Antibody Fv design against a putative nucleic acid-binding protein

The target is a putative nucleic acid-binding protein from Coriobacteriia: MVVMDCSAVIEMCRNTQKGRALRQLLLEGEQVMAPDLLKIELRNVVWKYRRAGHLSEKEASLWIQTALGVVDSFVPSDVNIDEAYAEAVLREHPVYDMLYATLARRHACCLFTLDKRLVTVCQEMGVNCIEEVAL

The starting Fv, numbered sequentially along its heavy (H:) and light (L:) chains: VH: EVQLVQSGAEVKKPGSSVKVSCKASGYFLFPSYIHWVRQAPGQGLEWIGYINDELDSLKYAQKFQGRVTLTSDKSTSTAYMELSSLRSEDTAVYYCARLFPLLAALDVWGQGTTVTVSS VL: DIQMTQSPSSLSASVGDRVTITCRASEHIDYFLSWYQQKPGKVPKLLIYNADKLEEGVPSRFSGSGSGTDFTLTISSLQPEDVATYYCQHYWNRTLTFGQGTRLEIK

The two are predicted to dock like this:
């Protein structure tokens, strides 16, 4: 089981070494979990590109459906929001990222993200946080 | 690894048609736009159009409207570009390429297909 | 229709030089601009997307900047293998628009 943030889910759609490695995890049967915040963050990304004229409404809907389909289970933010806030205060890091990090910690699983700052903070928290998967 | 592999070079007479294939191999998680771009000898890149069969979406550059037909075959993961009423100025390398919407960029390119139009 | 104009059309520079190529859009395009490198006899290759994001595998001497209408591709220290034609590209309303290209050569 792994936790993925928005950056990792988007990278899975790319033909990069990182994207291919993440897709291989799915093919090997790895389960993906995320805070329900991901539903909001993904829609905000898609909304920016739709507003910029890069996506039609049909394309935006398909993109959202496909990307969210990568996640096997969404965890309500209320489950760990207080823990995430406490860590955000302690480490001076945004609550949004701490929702992902504390969720991974609660399940003793890896967090995948392309955000190097989040990787660094996770090391301080003792969370296994990786920006790429070795093939 | 995702790759786009195009059909071989073609030599054609003016007034005829050419059909170039572009086969995708590897795994695509998200349905992709296949764009067609050409480059005449010594010239820049010129957009022809795109197809996305999953969305029933296609568009042609105005210059090619009426002469180009883009199709695809999902069962073989192959896109096709057909250009009719060929002229000598249609002599070019024809590329297929994948556009990823959240990059707004062509991140995967086919190897190109040379089409030569001569008497 | 948005037009993309590159400057200069061609350029000669020495190995180690800082090279700058510009691209101007006829309308405001935010940061939605990409750069491609095409070496002689090769297919084009994506270098930069979203104005300043480096594609995987591209050397760090390449960088992009700009927003709105004026964009720049920079090579901090020119290498012999950077001989190529460089294209900017914009994508809007499912239409691709390319600049006319900039040919880069070594003196």
């Amino acid at each position: 089981m792994v936790v993925m943030d928005c950056s990792a889910v988007i990278e899975m759609c790319r033909n990069t070494q990182k994207g291919r490695a993440l897709r291989q995890l799915l093919l090997e049967g790895e389960q993906v979990m995320a805070p329900d915040l991901l539903k909001i963050e993904l829609r905000n990304v898609v909304w920016k590109y739709r507003r910029a004229g890069h996506l039609s409404e049909k394309e935006a809907s398909l993109w959202i459906q496909t990307a969210l389909g990568v996640v096997d289970s969404f965890v309500p933010s209320d489950v760990n929001i207080d823990e995430a806030y406490a860590e955000a205060v302690l480490r001076e890091h945004p609550v949004y990222d701490m929702l992902y990090a504390t969720l991974a910690r609660r399940h003793a699983c890896c967090l995948f993200t392309l955000d190097k700052r989040l990787v660094t903070v996770c090391q301080e928290m003792g969370v296994n946080c990786i920006e790429e998967v070795a093939l | 690894e995702v790759q786009l592999v195009q059909s071989g070079a073609e030599v054609k007479k003016p007034g005829s048609s050419v059909k170039v294939s572009c086969k995708a191999s590897g795994y695509f998680l998200f349905p992709s736009y296949i764009h067609w771009v050409r480059q005449a000898p010594g010239q820049g890149l010129e957009w022809i159009g795109y197809i996305n069969d999953e969305l029933d979406s296609l568009k042609y550059a105005q210059k090619f409207q009426g002469r180009v037909t883009l199709t695809s075959d999902k069962s073989t993961s192959t896109a096709y570009m057909e250009l009719s009423s060929l002229r000598s100025e249609d002599t070019a390398v024809y590329y297929c390429a994948r556009l990823f919407p959240l990059l707004a960029a062509l991140d995967v390119w086919g190897q190109g297909t040379t089409v030569t139009v001569s008497s | 229709d948005i037009q993309m104009t590159q400057s200069p059309s061609s350029l000669s520079a020495s190995v180690g030089d800082r090279v700058t190529i510009t691209c101007r859009a006829s309308e405001h395009i935010d940061y939605f601009l990409s750069w491609y490198q095409q070496k002689p006899g090769k297919v084009p290759k994506l270098l930069i997307y979203n104005a300043d994001k480096l594609e995987e595998g591209v050397p760090s001497r390449f960088s992009g900047s700009g927003s709105g209408t004026d964009f720049t591709l920079t090579i901090s220290s020119l290498q012999p293998e950077d001989v190529a034609t460089y294209y900017c590209q914009h994508y809007w309303n499912r239409t691709l628009t390319f600049g006319q290209g900039t040919r880069l050569e070594i003196k």

All structures and binding effects here are computed rather than measured, so experiments might show otherwise.

1. The binder is modified through H:L103F and L:Y31I, and its predicted affinity rises sharply. The starting Fv has no reliable modelled placement, so there are no old contacts to compare. Now H:Phe103 in CDR-H3 rests against target Ile10, Arg14 and Tyr49, while L:Ile31 makes no lasting contact. An aromatic ring plausibly suits these neighbors, although neither replacement is tested alone. This design becomes the running best.

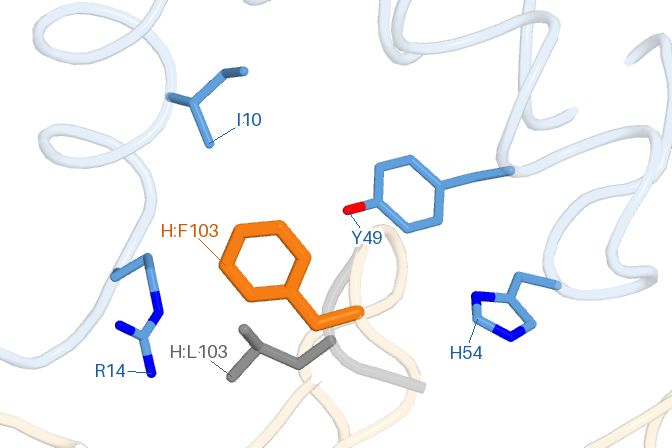
H:L103F, with the old side chain gray, the new one orange, and target Ile10, Arg14, Tyr49 and His54 blue. Each close-up shows one of several predicted models, with close polar atoms joined by dashes; the discussion ignores those that don't recur across predictions.

2. The design with H:V108I and L:E56R is classed by prediction as affinity-reducing. H:Ile108 loses valine's contact with target Asn15. L:Glu56 hydrogen-bonds to the backbone of target Gln17 and Lys18; arginine trades these bonds for a salt bridge to target Glu132 and brings like charge near Lys18. The whole binder also shifts, which blurs the cause.

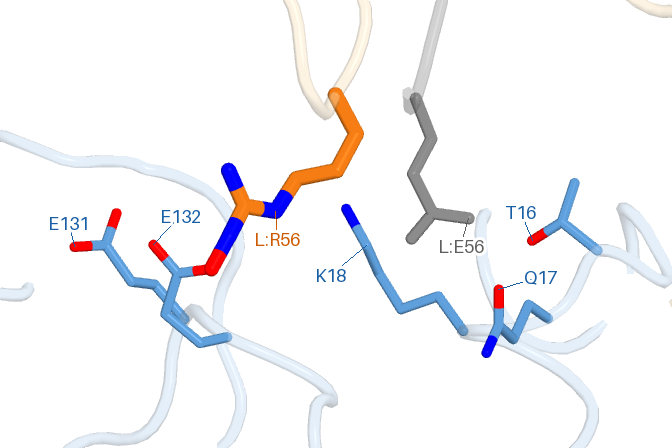
L:E56R with target Gln17, Lys18 and Glu132.

3. In silico, H:D107Y should greatly lower affinity. Aspartate only grazes target Arg14 and Asn15, whereas tyrosine lies against both. However, hydrogen bonds from H:Val2 to target Asn15 and from L:Glu56 to target Lys18 disappear. The ring may disturb its surroundings, and it removes a negative charge beside an arginine.

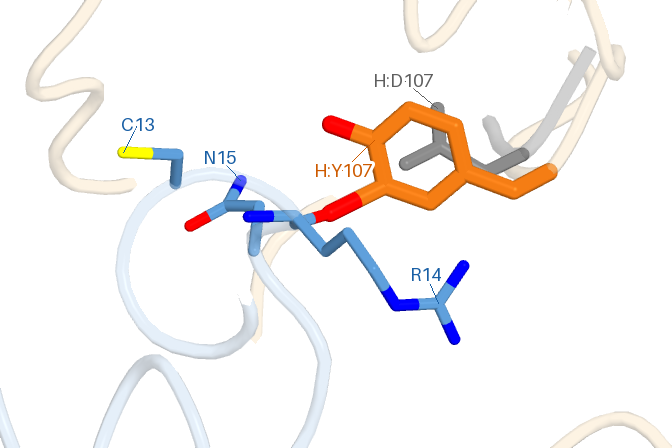
H:D107Y with target Cys13, Arg14 and Asn15.

4. For H:D107E, the call is better predicted binding. Glutamate, one methylene longer than aspartate, turns a glancing contact into a salt bridge with target Arg14 and a hydrogen bond to the Asn15 backbone. H:Leu29 also gains contact with target Met12 and Arg23. The position apparently needs both negative charge and reach. This design becomes the running best.

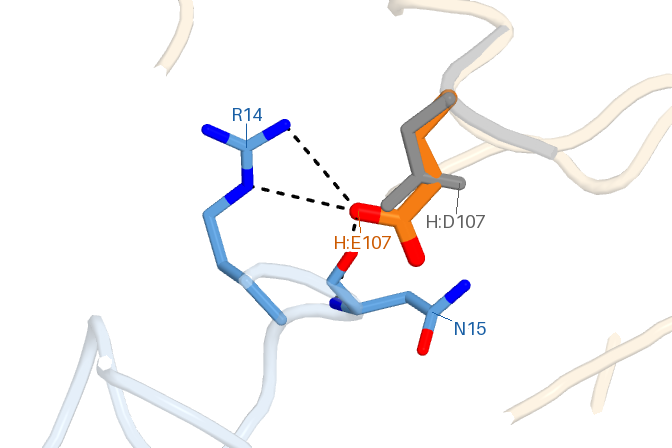
H:D107E with target Arg14 and Asn15.

5. In the design with H:S57N and H:F103L, modelled binding is much weaker than in the running best. Either residue at H:57 merely brushes target Glu59. H:Leu103 keeps contact with target Arg14 but loses Tyr49, and neighboring H:Leu102 loses target Val46 and its hydrogen bond to His54. The missing ring is the likelier cause, though it is not isolated.

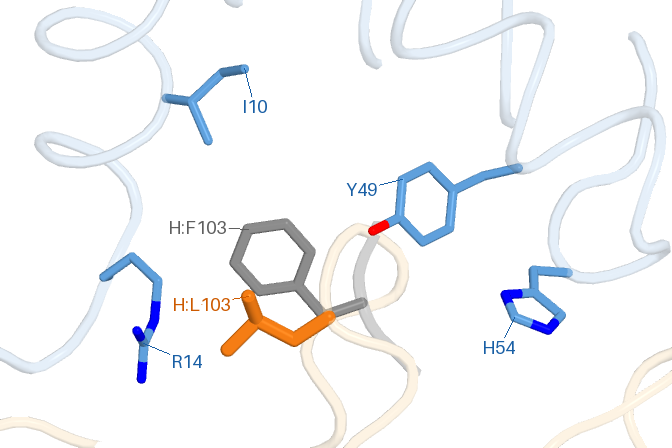
H:F103L with target Ile10, Arg14, Tyr49 and His54.

6. With L:F32I and L:E56S, the binder is expected to fall far short of the running best. L:Ile32 retains target Ala52 and His54 but lacks phenylalanine's contact with Tyr49. L:Ser56 still meets target Thr16, without glutamate's bonds to the Gln17 and Lys18 backbone. Either loss could matter.

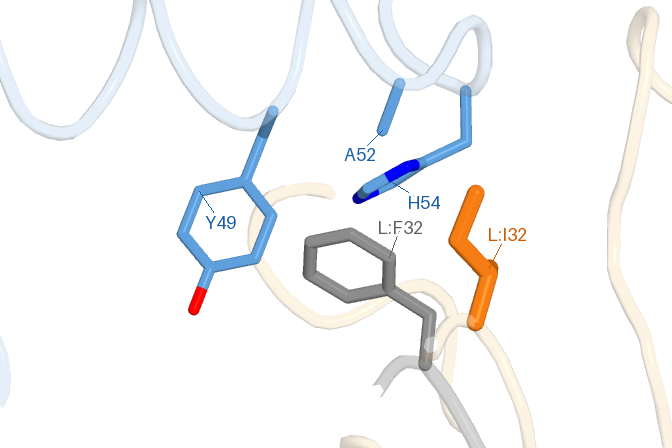
L:F32I with target Tyr49, Ala52 and His54.

7. The replacements are H:L55F and H:P101G, and predicted affinity falls steeply. H:Phe55 meets target Glu59 and Leu62, just as leucine does. H:Pro101 rests against target Leu55, which glycine scarcely reaches, and H:Leu102 again loses its Val46 contact and His54 bond. Glycine may leave a gap and loosen CDR-H3.

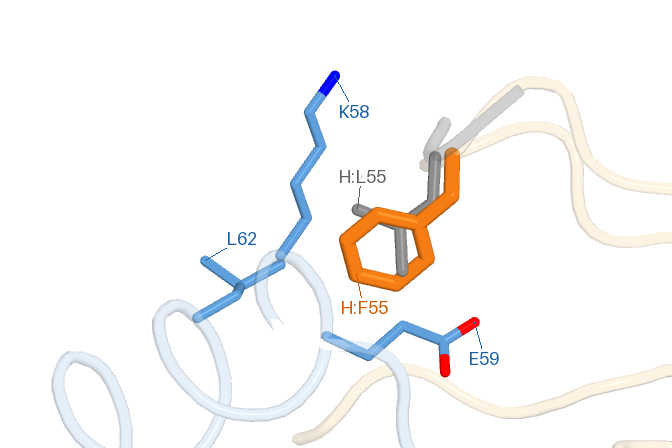
H:L55F with target Lys58, Glu59 and Leu62.

8. Prediction classes H:L29V with L:E56Q as affinity-reducing. The shorter H:Val29 keeps target Arg23 but loses Met12 and Cys13. L:Gln56 removes a like-charge approach to target Glu11 and still bonds to the Gln17 backbone, yet gives up Thr16 and the Lys18 bond. The lost contacts seem to outweigh any relief from repulsion.

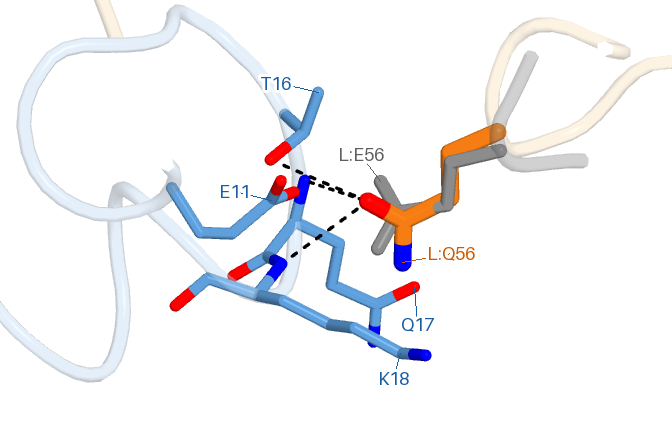
L:E56Q with target Glu11, Thr16, Gln17 and Lys18.

9. In silico, H:L55K with H:F103D should lower affinity drastically. The binder can no longer be placed reliably, so new contacts cannot explain the result. In the running best, H:Leu55 touches target Glu59 and Leu62, and H:Phe103 touches target Arg14 and Tyr49. Both new charges look complementary, but burying them where nonpolar groups sit may be costly.

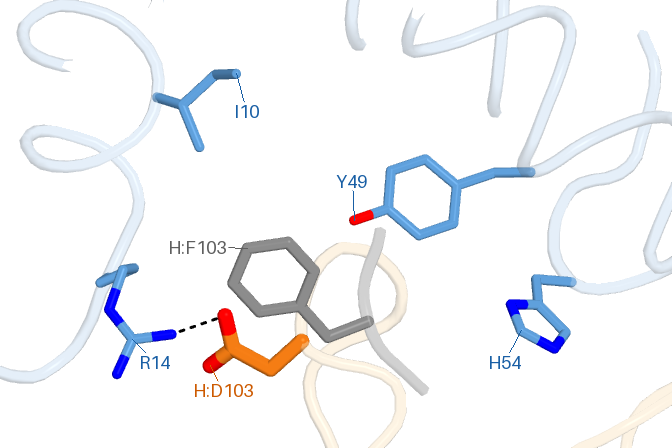
H:F103D with target Ile10, Arg14, Tyr49 and His54.

10. For H:P101L with H:A105V, the call is far better predicted binding. H:Leu101 keeps proline's contact with target Leu55 and extends to Glu59, while H:Phe103 gains target Ile10. H:Pro31 and H:Leu55 lose target Leu62 and Glu59, respectively. Leucine probably fills the space better, but H:Val105 could help by shaping the loop, although, like alanine, it has no persistent target contact. Both replacements enter the running best.

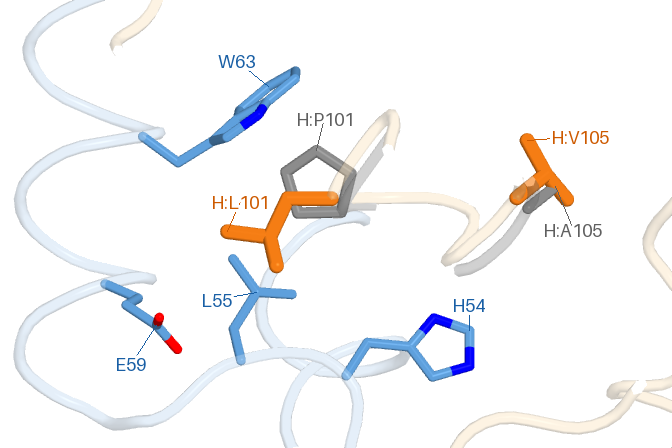
H:P101L and H:A105V with target His54, Leu55, Glu59 and Trp63.

11. In the design with H:F100Y and L:E56D, computed binding is weaker than in the running best. H:Tyr100 preserves contact with target Cys13, Arg14 and Trp63 and adds a hydrogen bond to the Ile10 backbone. L:Asp56 exchanges glutamate's backbone bonds for a salt bridge with target Lys18. These new polar contacts may not repay the lost bonds or the cost of burying a hydroxyl.

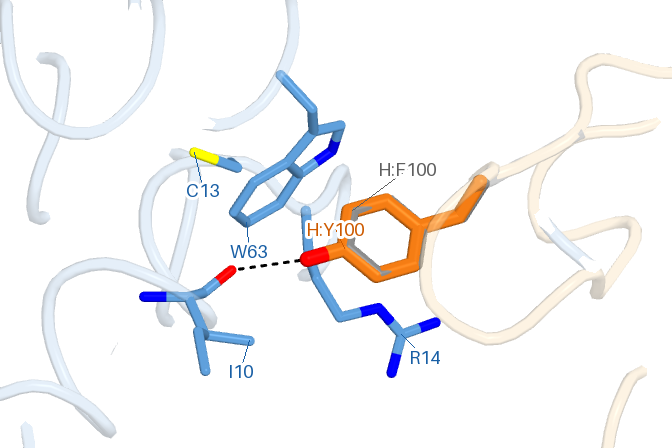
H:F100Y with target Ile10, Cys13, Arg14 and Trp63.

12. With L:E56S and L:R94F, the binder is predicted to underperform the running best. L:Ser56 loses glutamate's hold on target Thr16 through Lys18. L:Arg94 only skims target Gly53, whereas phenylalanine lies against Glu59, a charged partner that probably offers the ring little.

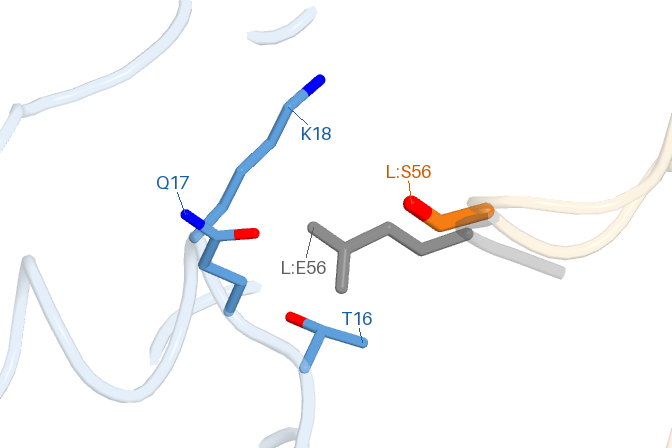
L:E56S with target Thr16, Gln17 and Lys18.

13. The binder is modified through H:L101V and H:A104R, and its predicted affinity drops sharply. H:Val101 keeps target Leu55 and swaps Glu59 for Trp63. H:Ala104 touches only target His54; arginine also bonds to its backbone and reaches Leu55. However, backbone hydrogen bonds from H:Leu102 to target His54 and from L:Asn93 to target Gly53 vanish, suggesting crowding at this loop.

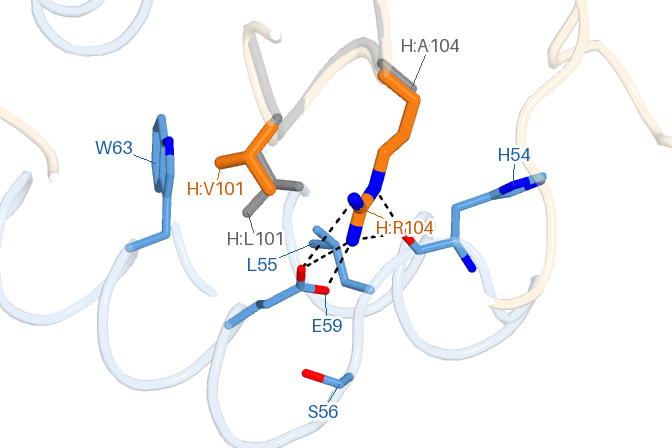
H:L101V and H:A104R with target His54, Leu55, Glu59 and Trp63.

14. In silico, H:A104Y should greatly lower affinity. Tyrosine extends alanine's contact with target His54 to Leu55 and hydrogen-bonds to both backbones. Meanwhile H:Leu102 loses target Val46, H:Phe103 loses target Ile10, and L:Asn93 again loses its bond to Gly53. This lone replacement supports the inference that bulk here displaces more useful contacts.

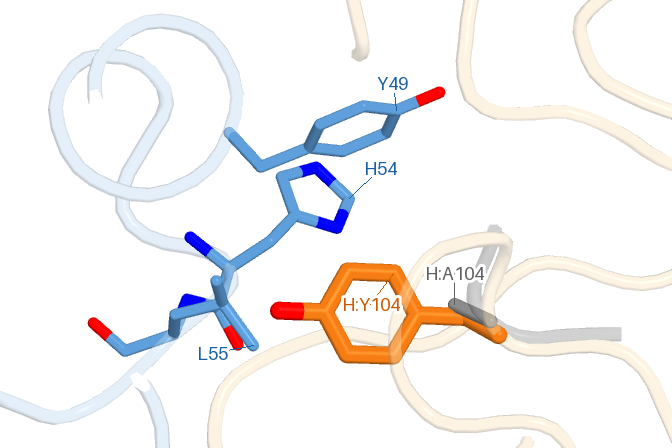
H:A104Y with target Tyr49, His54 and Leu55.

Design 10 is the best overall, with far stronger predicted binding than the start and a confidently modelled interface. It carries H:P101L, H:L103F, H:A105V, H:D107E and L:Y31I.

Its sequence: VH: EVQLVQSGAEVKKPGSSVKVSCKASGYFLFPSYIHWVRQAPGQGLEWIGYINDELDSLKYAQKFQGRVTLTSDKSTSTAYMELSSLRSEDTAVYYCARLFLLFAVLEVWGQGTTVTVSS VL: DIQMTQSPSSLSASVGDRVTITCRASEHIDIFLSWYQQKPGKVPKLLIYNADKLEEGVPSRFSGSGSGTDFTLTISSLQPEDVATYYCQHYWNRTLTFGQGTRLEIK

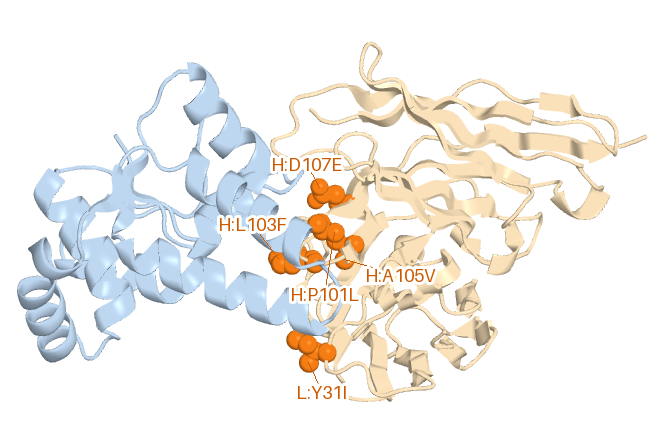
The whole final complex, with the target pale blue, the binder pale orange, and side chains that differ from the start as orange spheres.

Against this target, the predictions favor a hydrophobic CDR-H3. H:Phe100, H:Leu101, H:Leu102 and H:Phe103 cover a surface that includes target Ile10, Cys13, Val46, Tyr49, Leu55 and Trp63, supported by H:Leu29, H:Phe30 and the ring of L:Phe32. Beside this core they favor long acidic side chains: H:Glu107 joins L:Glu55 in pairing with target Arg14, and L:Glu56 reaches the backbone of target Gln17 and Lys18. At H:104, small alanine is preferred. The evidence is cleanest for H:107 and H:104, since other positions change only in pairs or not at all.

The predictions argue against bulk at H:104, tyrosine at H:107, shrinking or charging the hydrophobic core, and replacing L:Glu56. They also suggest that a new hydrogen bond or salt bridge is a poor trade when it displaces established contacts.